Researcher: The target is a prophage protein: MTIWLTQAEADALLAMEKHRVDEQRWSLPDMGGGIVVPLVSADGDEAFHIDISRGRINLAKGKIQNRARTTMVLARIDFGGPPHRNPDDEEIACPHVHLYREGYGDRWAFPISPEVFTQPTDHWQTLVDFMRFCNVTRPPEFDRGLFT

The starting design is a 65-residue minibinder: MSSKNLTPRQKRKIALAASLRKEVKQQNIEEGGKKSDDTVLWVYLPQLRELVREMTAEDRAEEAQ

Predicted structure:
Amino acid sequence: MTIWLTQAEADALLAMEKHRVDEQRWSLPDMGGGIVVPLVSADGDEAFHIDISRGRINLAKGKIQNRARTTMVLARIDFGGPPHRNPDDEEIACPHVHLYREGYGDRWAFPISPEVFTQPTDHWQTLVDFMRFCNVTRPPEFDRGLFT
Amino acid sequence: MSSKNLTPRQKRKIALAASLRKEVKQQNIEEGGKKSDDTVLWVYLPQLRELVREMTAEDRAEEAQ
């Protein structure tokens, strides 16, 4: 059982190649919905999840996050919602990315990098970019449906 | 601090991450310290990803011998 991660540990987990655990097709969520998709590191040593959810009323609102070892949020992108107030009281506009900081969990958010998130208003592309950012090299198969 | 039965492969990846983070921070200081910690992180993580991928590939090649 892990109480918390050192920064080096969290960084290594975020950097690991991650693969889908099976060939299941996943339906991307609609209004108010969410899914939790399991992943495994390429070497088999670590378990991960991708969580995807949508706002109940505003389809532009949602989040995508990557967890390690069941509970530890490594990264999360929030879109279509309110700004986030960091521990130093600075507000970071949405969309923004939360990254694990030792001693702070997922409480720190940062402006998105245009080099990483190239089309932040396109939610499918944002999911693709987020998975690339988290080094998901064999991603789950998704049925896009109306995920916009 | 996390404490557990880490595999040798996990320990190597963690050590690599710590070493690379230190190196990138030192390079930022040598360049005048103008990059924020956030900017350093966005540079550091892609480099770390590549090195971890190489390490995993080496482990697989050794197991196949």

How does it sit?

Modeller: All structures and binding effects here are computed, with no experimental test. Residues belong to the binder unless marked as the target's. On helix 1, I14 and A17 rest against target A8, while R9, K13 and R21 form salt bridges with target D45, D43 and D11, respectively. Helix 2 lays L41, W42 and L45 across a hydrophobic patch including target L99, V116 and F133.

Researcher: Is R9K/I14V/R21T worth pursuing?

Modeller: No, predicted binding is far worse, with no reliable placement. The mutations alter both arginines bridging to target D45 and D11 and shorten the side chain against target A8 and E9. Their effects cannot be separated here.

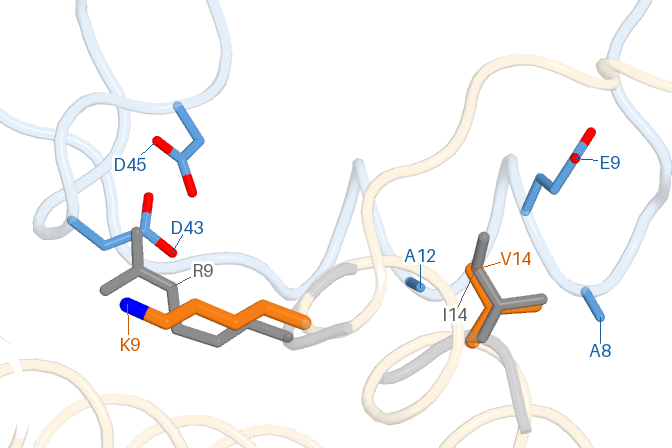
R9K and I14V near target A8, E9, D43 and D45, with old side chains gray, new ones orange and target residues blue. Only one of the repeated predictions is pictured each time, with dashes for its possible hydrogen bonds; the text follows the consensus of the predictions, so the two can differ.

Researcher: In what direction, if any, would E23Y move binding?

Modeller: Sharply downward in the prediction, leaving the pose uncertain. E23, on helix 1, has no stable target contact, so the contacts don't explain this.

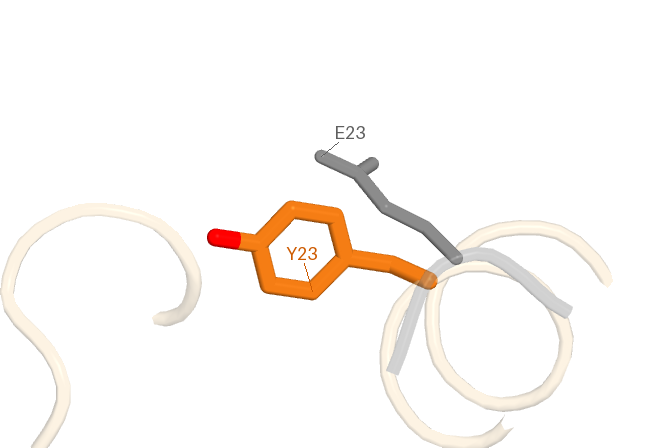
E23Y overlaid on the earlier pose, with no target residue close enough to draw.

Researcher: Should I expect K13I to leave binding intact, or change it?

Modeller: Expect a large improvement; this becomes the current lead. Lysine touches target M16 and pairs with target D43, whereas isoleucine packs against target A12, plausibly suiting that small nonpolar surface. R9 also switches from target D45 to D43, and W42 gains a hydrogen bond to the backbone of target P111.

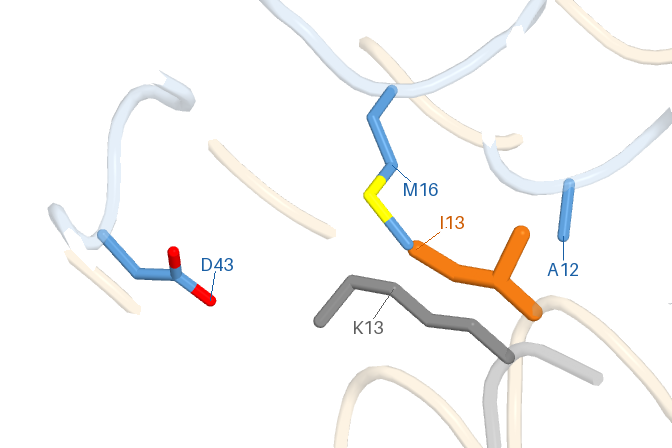
K13I with target A12, M16 and D43.

Researcher: Should A18F/R60F go into affinity maturation?

Modeller: No, it is predicted to undermine binding severely, and no dependable pose emerges. Phenylalanine cannot keep R60's salt bridge to target E17, and a ring at position 18 might crowd target A8, which alanine only grazes. Either could be responsible.

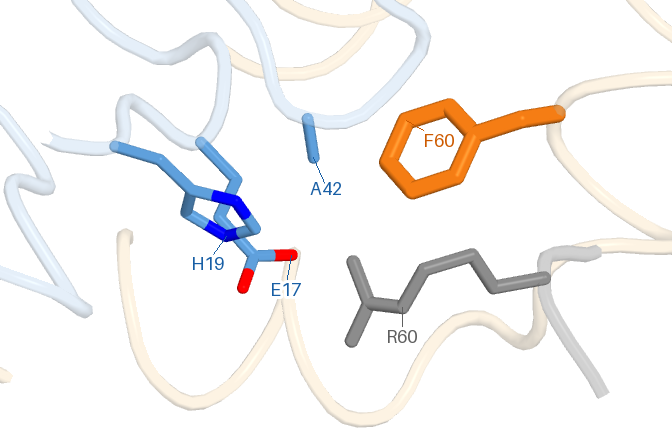
R60F overlaid on the earlier pose, near target E17, H19 and A42.

Researcher: What does Y44R do to the strength of the complex?

Modeller: It greatly weakens the modelled complex. This helix 2 tyrosine packs against and hydrogen-bonds to target D11, while arginine finds no lasting contact. Opposite charge apparently cannot replace the ring's fit.

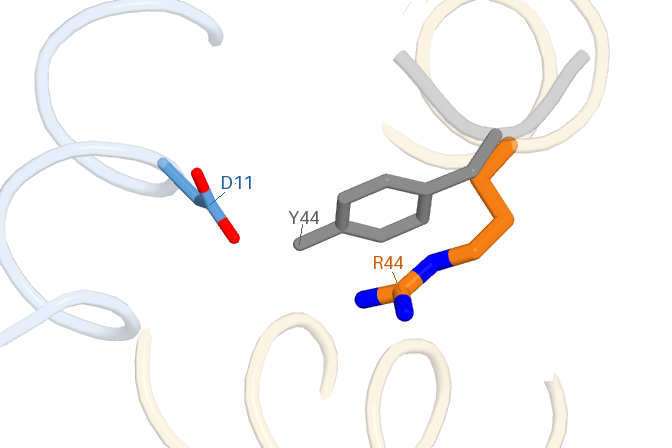
Y44R with target D11.

Researcher: Predict the consequence of R21G for target engagement.

Modeller: Much weaker predicted engagement, without a trustworthy pose. Glycine gives up the packing against target Q7 and the salt bridge to target D11, and its flexibility may also loosen helix 1.

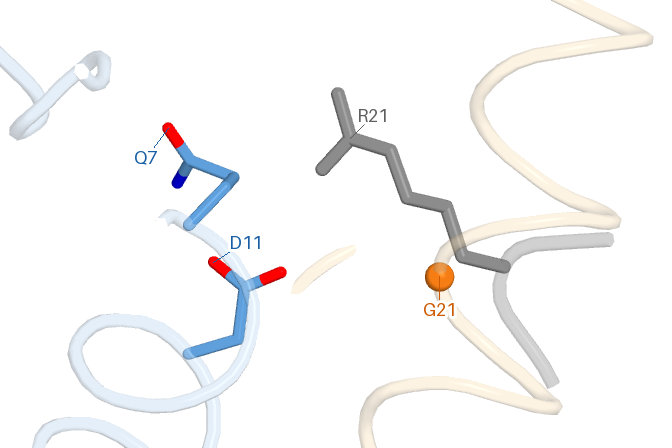
R21G with target Q7 and D11.

Researcher: Is I13K/I14V/P46L worth pursuing?

Modeller: Yes, predicted binding is far better, making this candidate the current lead. Proline only brushes target V116, whereas L46 packs against target V116 and F133 and may also steady helix 2. V14 keeps target A8 and E9 but loses target A12, which the restored K13 scarcely reaches. Leucine is a plausible contributor, though no candidate isolates it.

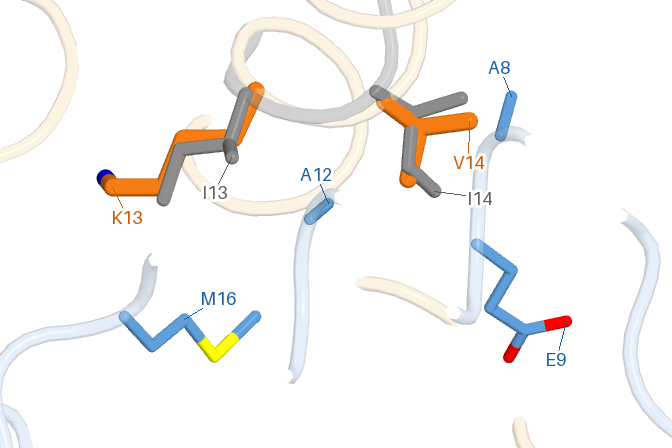
I13K and I14V with target A8, E9, A12 and M16.

Researcher: Which way, if any, would V14R/W42H/Y44Q move binding?

Modeller: Steeply downward, by prediction, with no clear pose. A long, charged side chain replaces the valine against target A8 and E9, histidine offers the hydrophobic patch less surface, and the ring against target D11 disappears. Any of these could contribute.

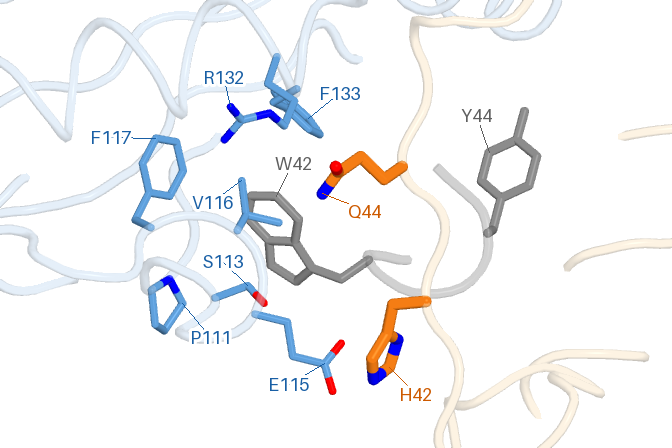
W42H and Y44Q overlaid on the earlier pose, near target S113, V116 and F133.

Researcher: Would M1I leave binding intact, or change it?

Modeller: Predicted binding stays intact, and the current lead stands. The binder's terminal loop residue trades packing against target W4 for target I3, seemingly an even hydrophobic exchange.

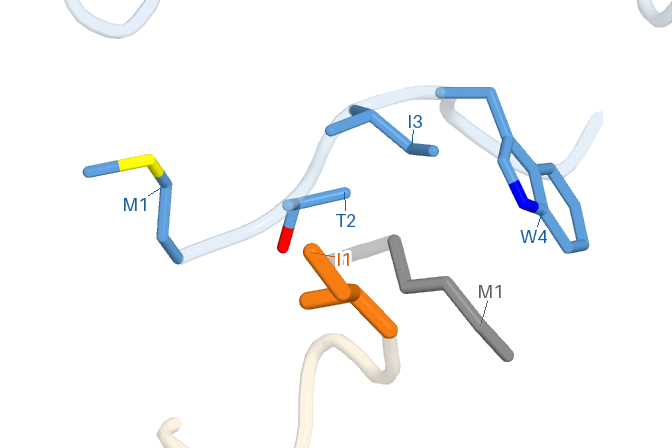
M1I with target residues M1 through W4.

Researcher: Should Q10L go into affinity maturation?

Modeller: It is optional, with predicted binding unaffected, and isn't carried forward. This helix 1 glutamine touches target M16 and hydrogen-bonds to target E46. Leucine only skims these and their neighbours, suggesting that bond is dispensable.

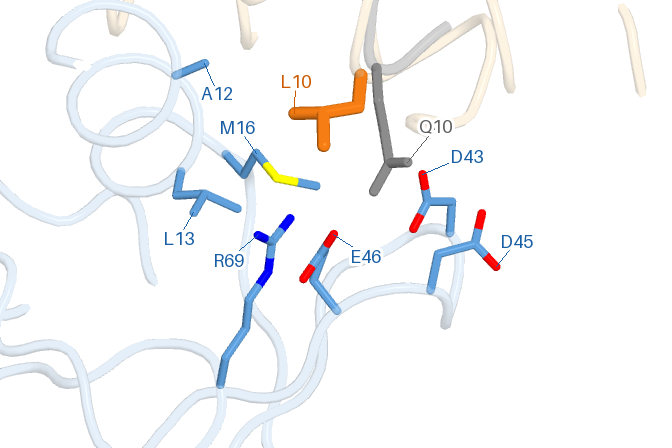
Q10L with target A12, L13, M16, E46 and R69.

Researcher: What does R21K/W42F do to the complex's strength?

Modeller: It lowers the computed strength greatly. Lysine keeps the charge but loses the salt bridge to target D11, perhaps lacking arginine's reach and geometry. Phenylalanine stays on the patch, exchanging target V97 and V116 for target L99 and F110. Neither mutation is tested alone.

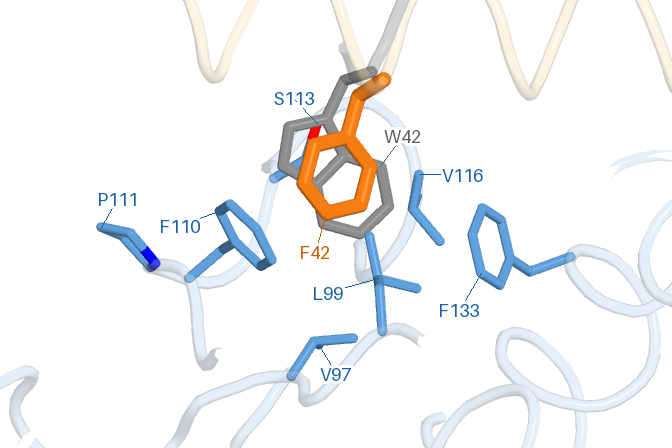
W42F with target V97, L99, F110, V116 and F133.

Researcher: Predict the consequence of D38A for engagement.

Modeller: No change is expected, so the current lead stays. Both side chains at this helix 2 position merely graze target F110 and P111. Added contacts from R21 and W42 bring no evident benefit.

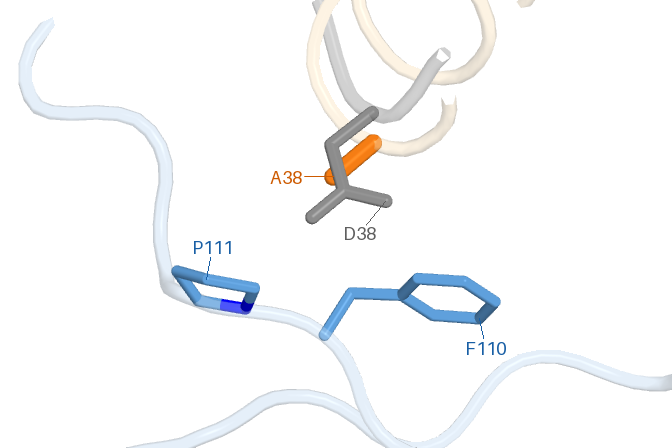
D38A with target F110 and P111.

Researcher: Is D38K/L46V/R60E worth pursuing?

Modeller: Not for binding, which is predicted to be about the same. K38 gains a salt bridge to target E90 and packs against target F110 and P111. However, V46 loses most of leucine's packing, and E60 loses the bridge to target E17. Gains and losses may cancel.

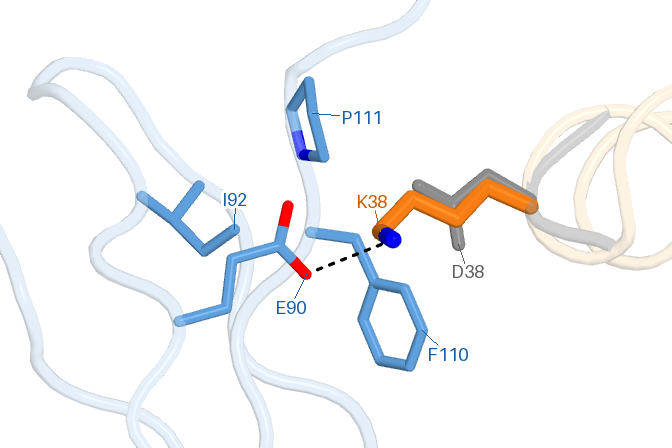
D38K with target E90, I92, F110 and P111.

Researcher: In what direction, if any, would E23K/D37E move binding?

Modeller: Predicted binding stays put. Neither position holds a consistent target contact before or after, and neither mutation is kept.

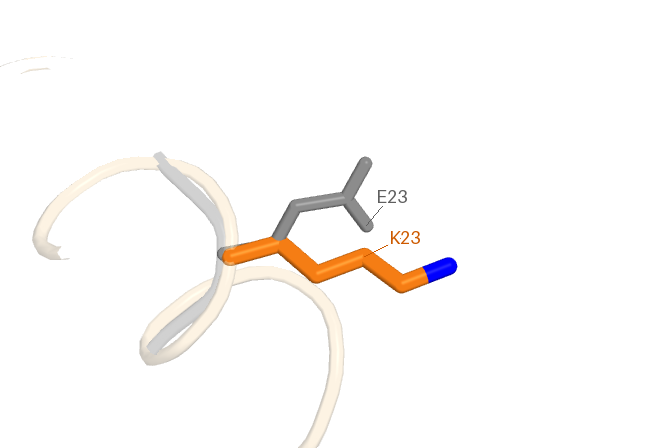
E23K, with no target residue close enough to draw.

Researcher: Should I expect K13L/L48I to preserve binding, or change it?

Modeller: Expect it to become much worse. The binder adopts a different pose, with neither new residue steadily engaged. K13 only brushes the target beforehand, but L48 packs against target D11 and A15. Isoleucine branches nearer the backbone and may fit poorly there, though either mutation could be responsible.

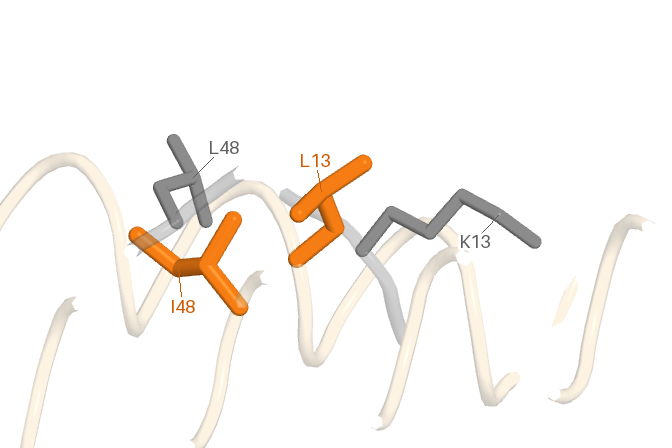
K13L and L48I, with the old binder overlaid on the new pose and no target residue close enough to draw.

Researcher: Should W42L go into affinity maturation?

Modeller: It is optional; computed binding is similar, and the current lead keeps tryptophan. Of target V97, S113, V116 and F133, leucine retains only V116, while the binder's L45 shifts toward target D11 and L14. That repacking may compensate for the smaller side chain.

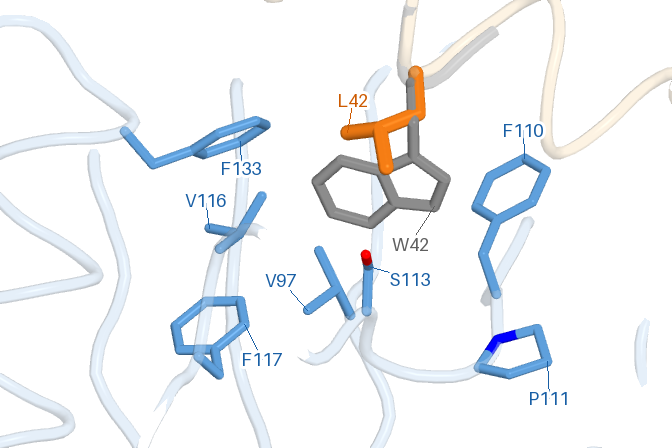
W42L with target V97, S113, V116 and F133.

Researcher: What does Q10E/E63D do to the complex's strength?

Modeller: It strengthens the predicted complex and becomes the current lead. E10 still touches target M16 but packs against target E46 without the hydrogen bond, bringing like charges together. Position 63 has no stable contact either way. These contacts don't explain the gain.

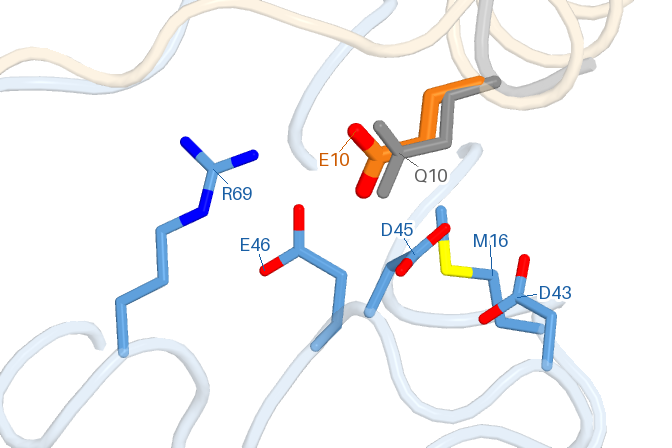
Q10E with target M16, E46 and R69.

Researcher: Which candidate ranks best overall?

Modeller: The one carrying Q10E/I14V/P46L/E63D, predicted to bind far better than the start, with a confidently modelled interface: MSSKNLTPREKRKVALAASLRKEVKQQNIEEGGKKSDDTVLWVYLLQLRELVREMTAEDRAEDAQ

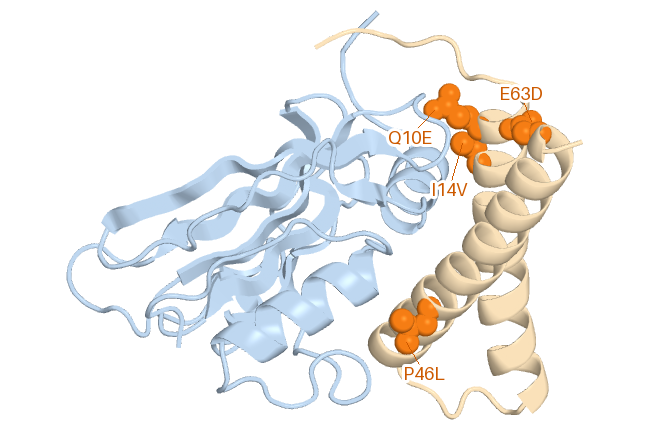
The final complex, with the target pale blue, the binder pale orange and side chains differing from the start as orange spheres.

Researcher: What does this target want from a binder?

Modeller: The predictions favor hydrophobic side chains at 41, 42, 45 and 46 over target L99, F110, V116 and F133, with tryptophan or leucine acceptable at 42. They favor tyrosine at 44 and leucine at 48 against target D11, and compact nonpolar residues at 14 and 17 against target A8. Arginine at 60 pairs with target E17. Arginine also looks worth keeping at 21: every candidate replacing it fares much worse, although its salt bridge is not among the final design's steady contacts.

Positions 1, 10 and 38 tolerate some variety. The predictions argue against glycine at 21, tyrosine at 23 and arginine at 44, and for caution when changing several interface residues together.